# Tuning a nanobody against a Streptomyces acylphosphatase

The target is an acylphosphatase from Streptomyces, a small enzyme of a family that hydrolyzes acyl phosphates.

Target sequence: MTVRRFHVEGTVQGGGFRPFVHRTAAELGLDGWVANVDGHVEGEVAGPEDAARSFAARLRGDAPPLARVRRVRLTDGTASPAPGFEVRPSTLAGR

The binder is a 124-residue nanobody, starting from this sequence: QVQLVESGGGLVQAGGSLRLSCAASRRLSDINYVAWFRQAPGKEREFVAKIAIRGGYATYGDSVKGRFTISRDNAEYLVYLQMDSLKPEDTAVYYCAAVLKNDGPPYGGTKYYWGQGTQVTVSS

Structure prediction before any mutation:
Amino acid sequence: MTVRRFHVEGTVQGGGFRPFVHRTAAELGLDGWVANVDGHVEGEVAGPEDAARSFAARLRGDAPPLARVRRVRLTDGTASPAPGFEVRPSTLAGR
Amino acid sequence: QVQLVESGGGLVQAGGSLRLSCAASRRLSDINYVAWFRQAPGKEREFVAKIAIRGGYATYGDSVKGRFTISRDNAEYLVYLQMDSLKPEDTAVYYCAAVLKNDGPPYGGTKYYWGQGTQVTVSS
């Protein structure tokens, strides 16, 4: 079990990117959240290390056509998210 | 929508084993993952295990790690929870739950579809 913070850089606001992140995390059985924070997409994932690595790879390679992902960074997370994966509204970034 | 039916619950002595089954009313390829939860009287529902249908990634709650194994049957719409080294503390109603692909709006929490539950009782 691992907890990772992820940060996505590029032209990823709009175009269905956060729903794409949700679908990807759910398919991999990852818990966590995604939000638009200060013009960047970021969040956390918790689950098996292999699933978290696949998550990052899919964000880099499988994004919707209108998204232009430049970089996906993973750093250590510190909090275990509640079970399930949540898309947070932009006005509630970071909670 | 999906209906889930649990089976395999019962009475077992401490140290024993049970295997629970969760039968889904639709193909597992329509499902992102299946999870097991349990609830003992007077306690909140507790996460036990889940398995991502694609890839087979399994996650376990700390209280059951190393003793329980979740798996899926490639052909038959079934998810299993093998419970070994059972303790009286494992006594609970066990629920399977599913998260479907392409379900619900993109905001908010996870939407689970729940089974009705099966009783597991572990005697001393």

The site spans a target helix carrying H22, R23, A26, E27 and L28, the turn leading to D31, a patch around P48 and A51, and the stretch from F85 to P89. Numbering runs sequentially along each chain, not by an antibody scheme.

All structures here are predicted, and every effect comes from comparing modelled interfaces rather than from measurement. Each round makes changes to the best design so far.

## R54Y/Y57H/Y107S

In the binder's CDR2, R54 forms a salt bridge with target E27, and Y57 rests against L28, D50 and A51. In CDR3, Y107 covers target V87, R88 and P89. R54Y/Y57H/Y107S seems to diminish predicted affinity sharply. No reliable pose emerges, perhaps because a charge pair and two broad contacts are disturbed together. The starting design stays.

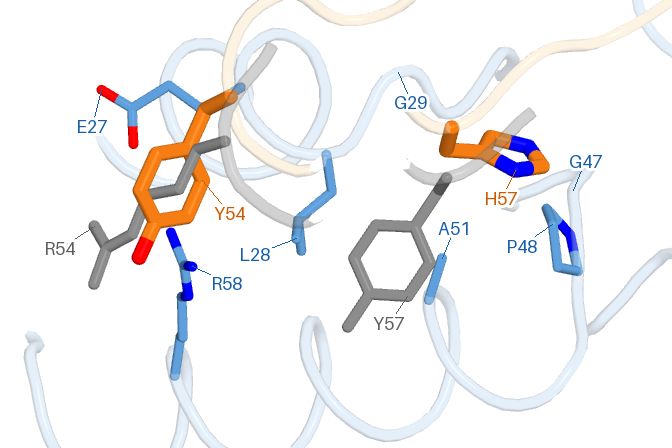
Y57H and R54Y near target E27, L28 and A51, with old side chains gray, new ones orange and target residues blue. In every panel, a dashed line is a polar contact in that particular model; some don't hold up in repeat predictions, and the text doesn't count them.

## P106S/G108I

Let's talk about P106S/G108I, in CDR3, where P106 touches target P19 and G108 grazes F85 through V87. The pair makes little difference to predicted binding. Both replacements only brush the target, apparently adding nothing useful, and neither is kept.

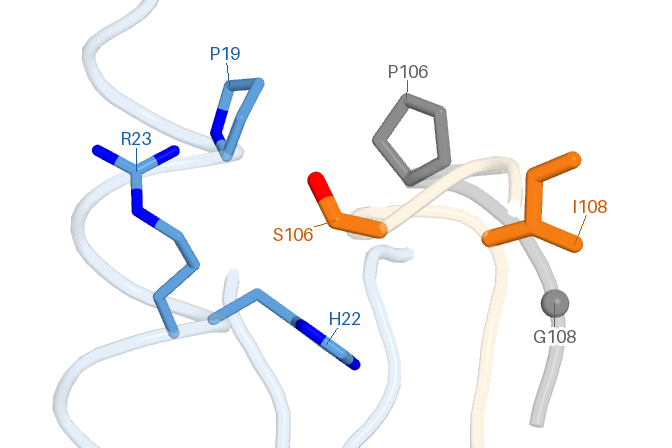
P106S and G108I with target P19, H22 and R23.

## G104Y

G104, also in CDR3, has no consistent target contact. As far as predicted binding goes, G104Y is neutral. The ring reaches target R23 and A26, and binder G108 gains a backbone hydrogen bond with V87, but R54 loses its salt bridge to E27. These may cancel out. The change is set aside.

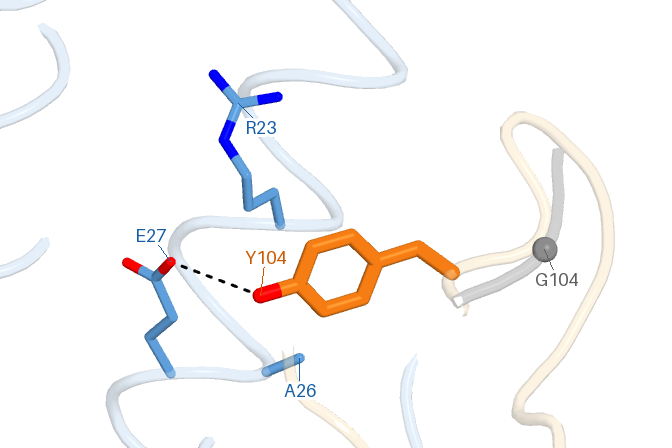
G104Y beside target R23, A26 and E27, with the old binder overlaid on the new pose.

## Y33R/Y57F

Y33 in CDR1 touches target G29, while Y57 covers L28, D50 and A51. When Y33R/Y57F is introduced into the best design so far, predicted binding declines steeply. With no trustworthy pose, we cannot tell whether the added charge or the missing hydroxyl matters more. Both tyrosines stay.

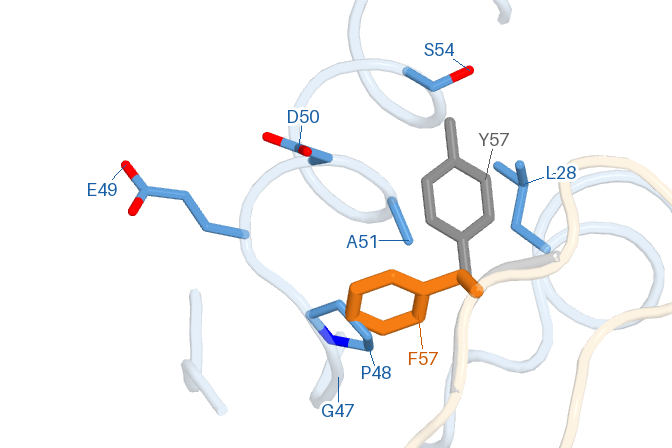
Y57F near target L28, D50 and A51, with the variant overlaid on the earlier pose.

## N32D/G55Y

N32 in CDR1 lies against target A26 and E27, and G55 in CDR2 makes no lasting contact. N32D/G55Y seems to enhance predicted affinity. D32 keeps the same neighbors, while Y55 settles against target E27 and L28 and hydrogen-bonds to R58. Binder Y33 loses touch with G29. Filling the space beside glycine is a plausible benefit, though this round cannot separate the changes. Both carry forward.

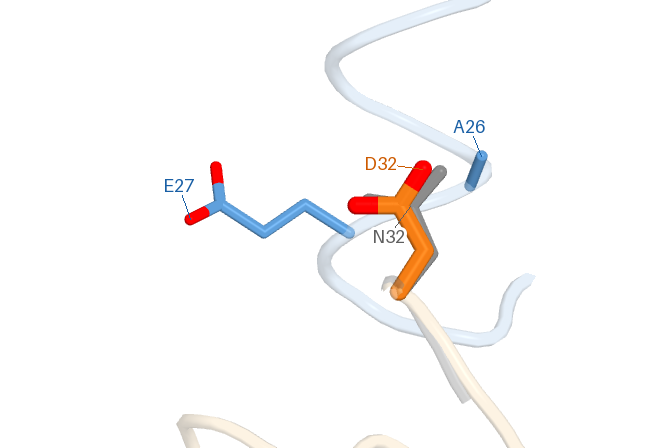
N32D next to target A26 and E27.

## N102H/G104Y/T110D

Let's talk about N102H/G104Y/T110D, all in CDR3. N102 skims target R23, G104 has no regular partner, and T110 hydrogen-bonds to the backbone of F85. The trio helps predicted binding.

H102 makes no stable contact, but Y104 lies across target H22, R23 and A26. D110 retains the link to F85 and adds a backbone-to-backbone bond there, plus a hydrogen bond to H22. Bridging helix and strand may steady the loop, but no single change earns the credit, especially as G104Y alone was neutral earlier. All three carry forward.

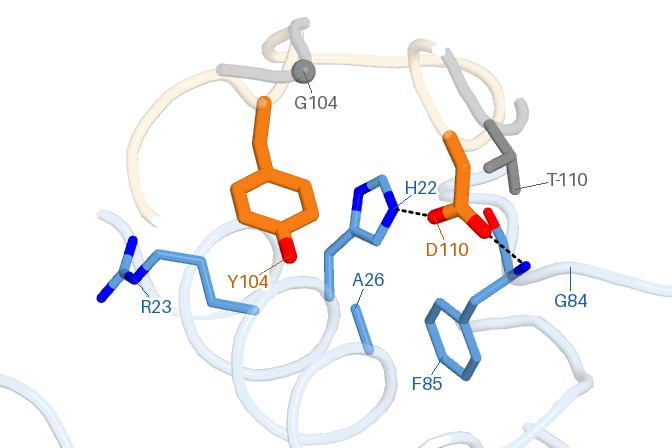
T110D and G104Y with target H22, R23, A26 and F85.

## Y55P

Binder Y55 contacts target E27 and L28 and hydrogen-bonds to R58. As far as predicted binding goes, Y55P is roughly neutral. Proline touches only L28, and binder R54 loses its E27 salt bridge. Those polar contacts may be dispensable, or a stiffer loop may compensate. Y55 stays.

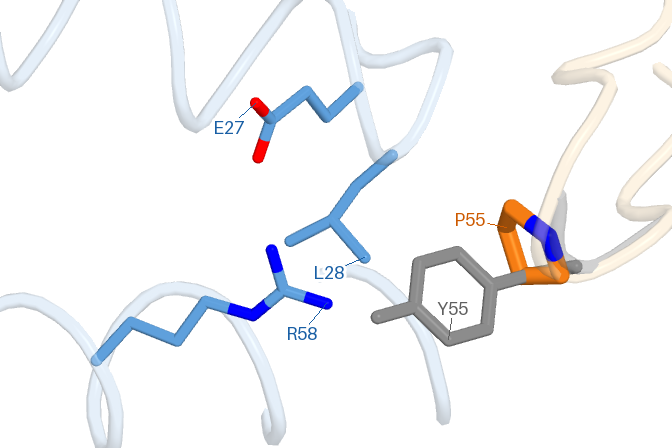
Y55P near target E27, L28 and R58.

## K50N/P106Y/G108K

K50 in CDR2 forms a salt bridge with target D31 and hydrogen-bonds to the backbone of G29. Binder P106 lightly touches P19 and V87, and G108 pairs its backbone with V87. When K50N/P106Y/G108K is introduced, modelled binding falls heavily and the pose becomes uncertain. Asparagine lacks lysine's charge and reach, though crowding in CDR3 could also contribute. All three are discarded.

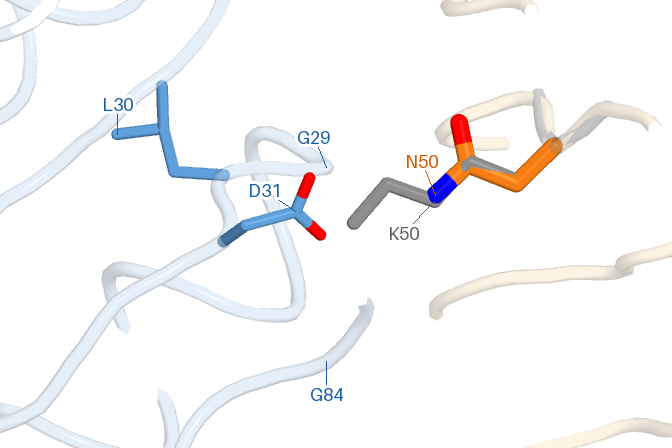
K50N near target G29 and D31, with the variant overlaid on the earlier pose.

## Y57D/Y107N

Binder Y57 now covers target L28, P48, D50 and A51, while Y107 lies against R18 and V87 and hydrogen-bonds to R18. Y57D/Y107N seems to diminish predicted affinity greatly. Both smaller side chains make only glancing contacts. Lost ring surface is the likely cost, and an acid near target D50 may add repulsion. The tyrosines remain.

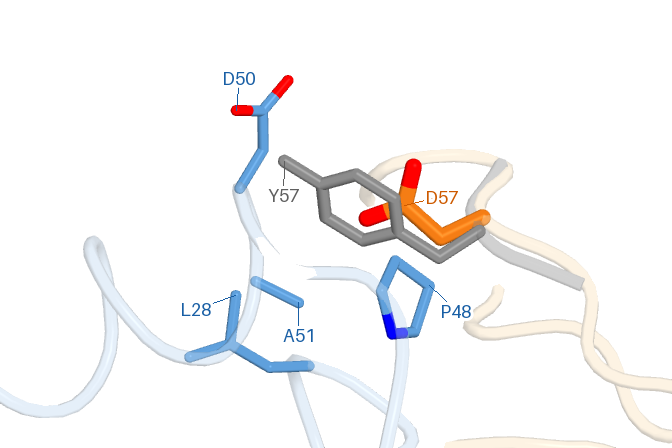
Y57D with target L28, P48, D50 and A51.

## T59M

Let's talk about T59M, in CDR2, where threonine touches only target M1. It doesn't appreciably change predicted binding. Methionine also reaches target D31, A46, G47 and P48, so a wider footprint does not guarantee a gain. T59 stays.

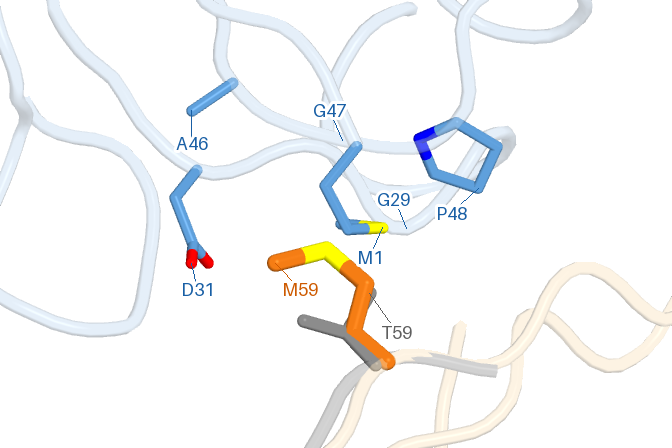
T59M among target M1, D31, A46, G47 and P48.

## Y104K

Binder Y104 spans target H22, R23 and A26. As far as modelled binding goes, Y104K is neutral. Lysine gives up A26 but keeps the other two, its long chain perhaps standing in for the ring. Binder D32 also ceases to crowd the like-charged E27. Y104 is retained.

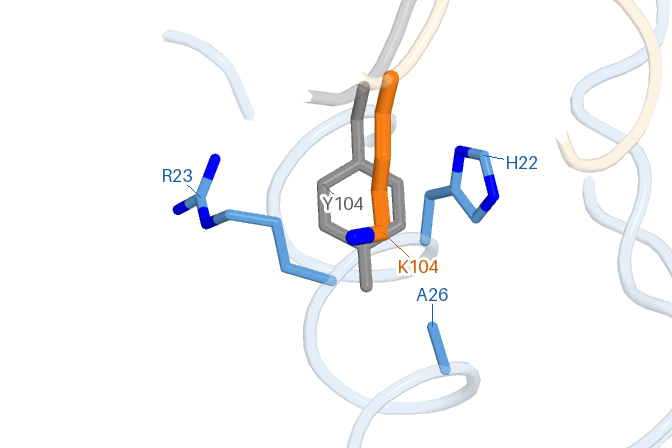
Y104K beside target H22, R23 and A26.

## Y33H

Binder Y33 now rests on target A26. When Y33H is introduced into the best design so far, predicted binding drops sharply. Histidine keeps that contact and even hydrogen-bonds to the A26 backbone, but binder K101 loses a salt bridge with E27. The contacts explain the size of the drop poorly; tyrosine may help hold neighboring loops in place. It stays.

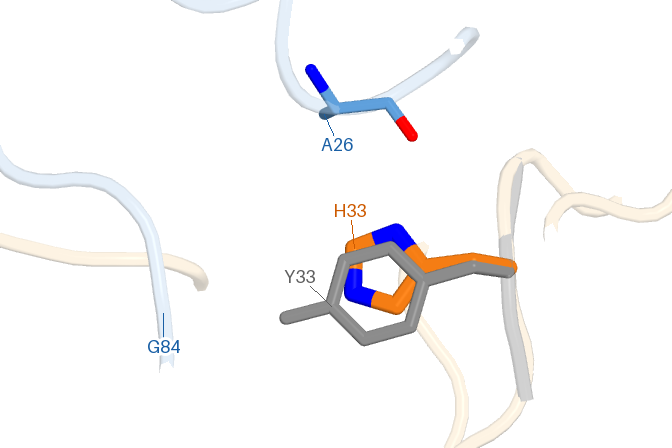
Y33H near target A26 and G84.

## Y33D/R54K

Binder Y33 touches target A26, and R54 pairs with E27 while sitting near the like-charged R58. Y33D/R54K seems to weaken predicted affinity severely. K54 preserves the salt bridge, whereas D33 hardly reaches A26 and G29. Given Y33H, losing the tyrosine is the likelier cause. Neither change is kept.

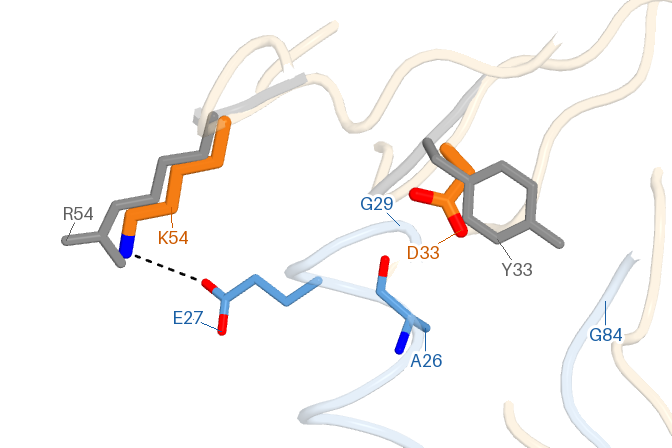
R54K and Y33D with target A26, E27 and G29.

## K50E/P106R

Let's talk about K50E/P106R. Binder K50 engages target G29 and D31, while P106 brushes P19 and V87. The pair hurts predicted binding badly, leaving no dependable pose. Glutamate would face the negative D31, a plausible source of repulsion, although P106R may share the blame. Both are dropped.

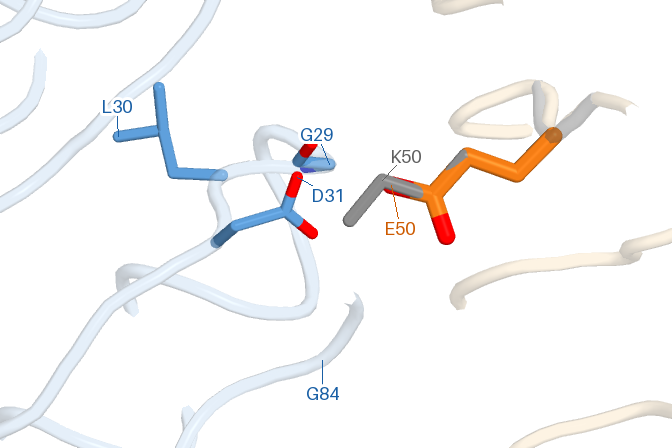
K50E near target G29 and D31, with the variant overlaid on the earlier pose.

## D110Q

Binder D110 hydrogen-bonds to target H22 and the backbone of F85. As far as predicted binding goes, D110Q is neutral. Glutamine preserves these bonds and also touches G84, suggesting that hydrogen bonding matters more here than charge. D110 stays.

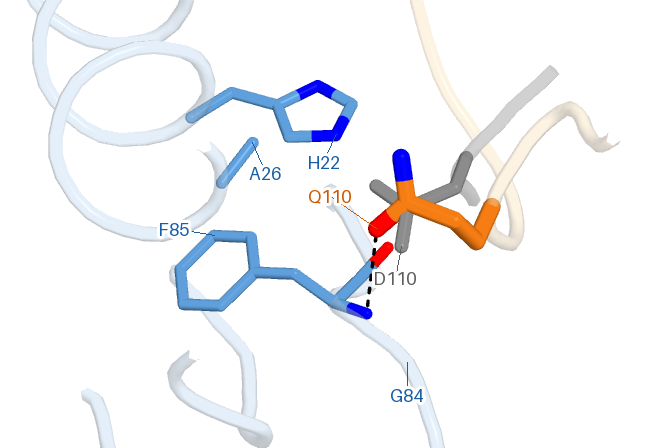
D110Q with target H22, G84 and F85.

## Y57V/G108A

Binder Y57 covers the target patch from L28 to A51, and G108 bonds backbone to backbone with V87. When Y57V/G108A is introduced, predicted binding declines dramatically and no convincing pose remains. Valine may be too short to span the patch, or alanine may disturb the backbone pairing. Neither is adopted.

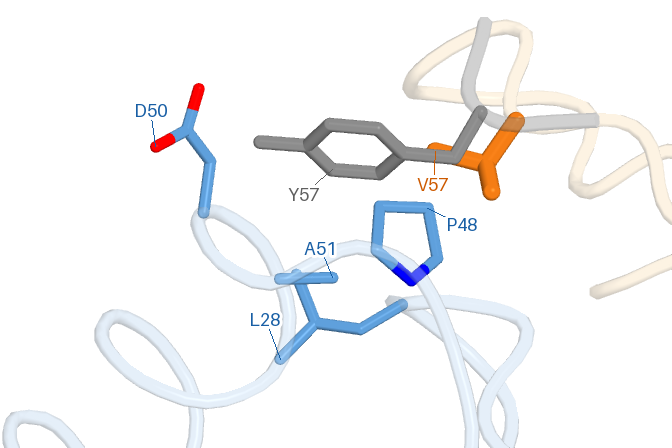
Y57V near target L28, P48, D50 and A51.

## D32N

Binder D32 lies against target A26 and E27, placing two negative charges close together. D32N, which restores the starting residue, seems to enhance predicted affinity. Asparagine keeps both contacts, removes the likely repulsion and hydrogen-bonds to the backbone of target R23. This hints that G55Y drove the earlier paired gain. N32 carries forward.

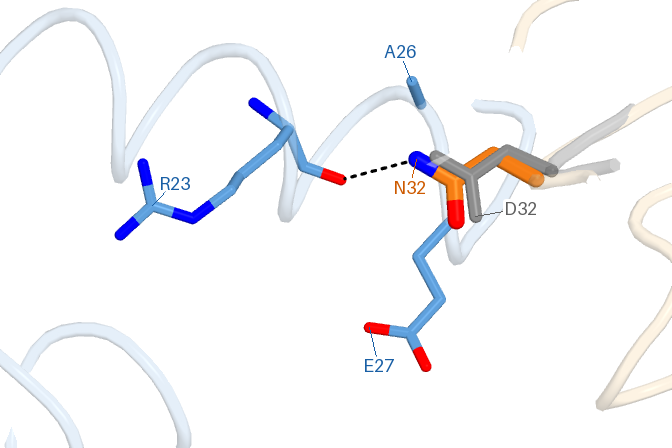
D32N beside target R23, A26 and E27.

## N32Y/G109N

Let's talk about N32Y/G109N. Binder N32 bonds to the R23 backbone and touches A26 and E27, while G109 in CDR3 grazes target H22, F85 and E86. The pair hurts predicted binding. Y32 keeps both contacts but loses the hydrogen bond. N109 meets target E86 and binder Y104 gains a bond to H22, apparently without making up the loss. Both changes are dropped.

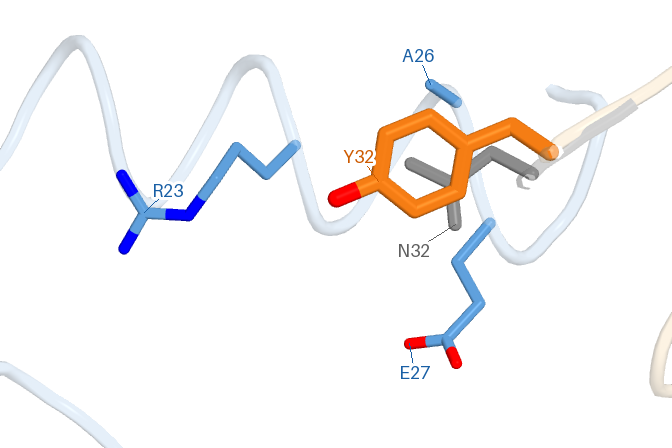
N32Y beside target R23, A26 and E27.

## What this target wants

The best design overall comes from the D32N round. It differs from the start by G55Y/N102H/G104Y/T110D, is predicted to bind far better, and has a confidently modelled interface.

Final sequence: QVQLVESGGGLVQAGGSLRLSCAASRRLSDINYVAWFRQAPGKEREFVAKIAIRYGYATYGDSVKGRFTISRDNAEYLVYLQMDSLKPEDTAVYYCAAVLKHDYPPYGGDKYYWGQGTQVTVSS

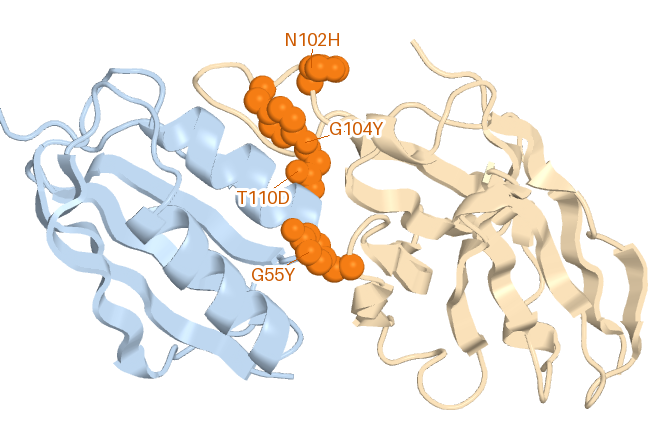
The final complex, with the target pale blue, the binder pale orange and side chains that differ from the start as orange spheres.

Along the target helix, the predictions favor tyrosine at binder position 33 and neutral asparagine at 32. Binder R54 and K101 supply positive charge opposite E27, while K50 answers D31 and the G29 backbone. Y57 covers the L28, P48 and A51 patch, and Y107 covers V87 and P89. Every variant replacing K50, Y57 or Y107 fares far worse in prediction, though always with other changes alongside.

CDR3 follows the target strand through backbone bonds from G108 to V87 and from position 110 to F85. At 110, either aspartate or glutamine can also reach H22. Other binder positions look flexible too: 55 takes tyrosine or proline, 104 tyrosine or lysine, and 59 threonine or methionine.

The predictions argue against an acid beside target E27, against removing the positive charge facing D31, and against replacing the tyrosines at binder positions 33, 57 and 107.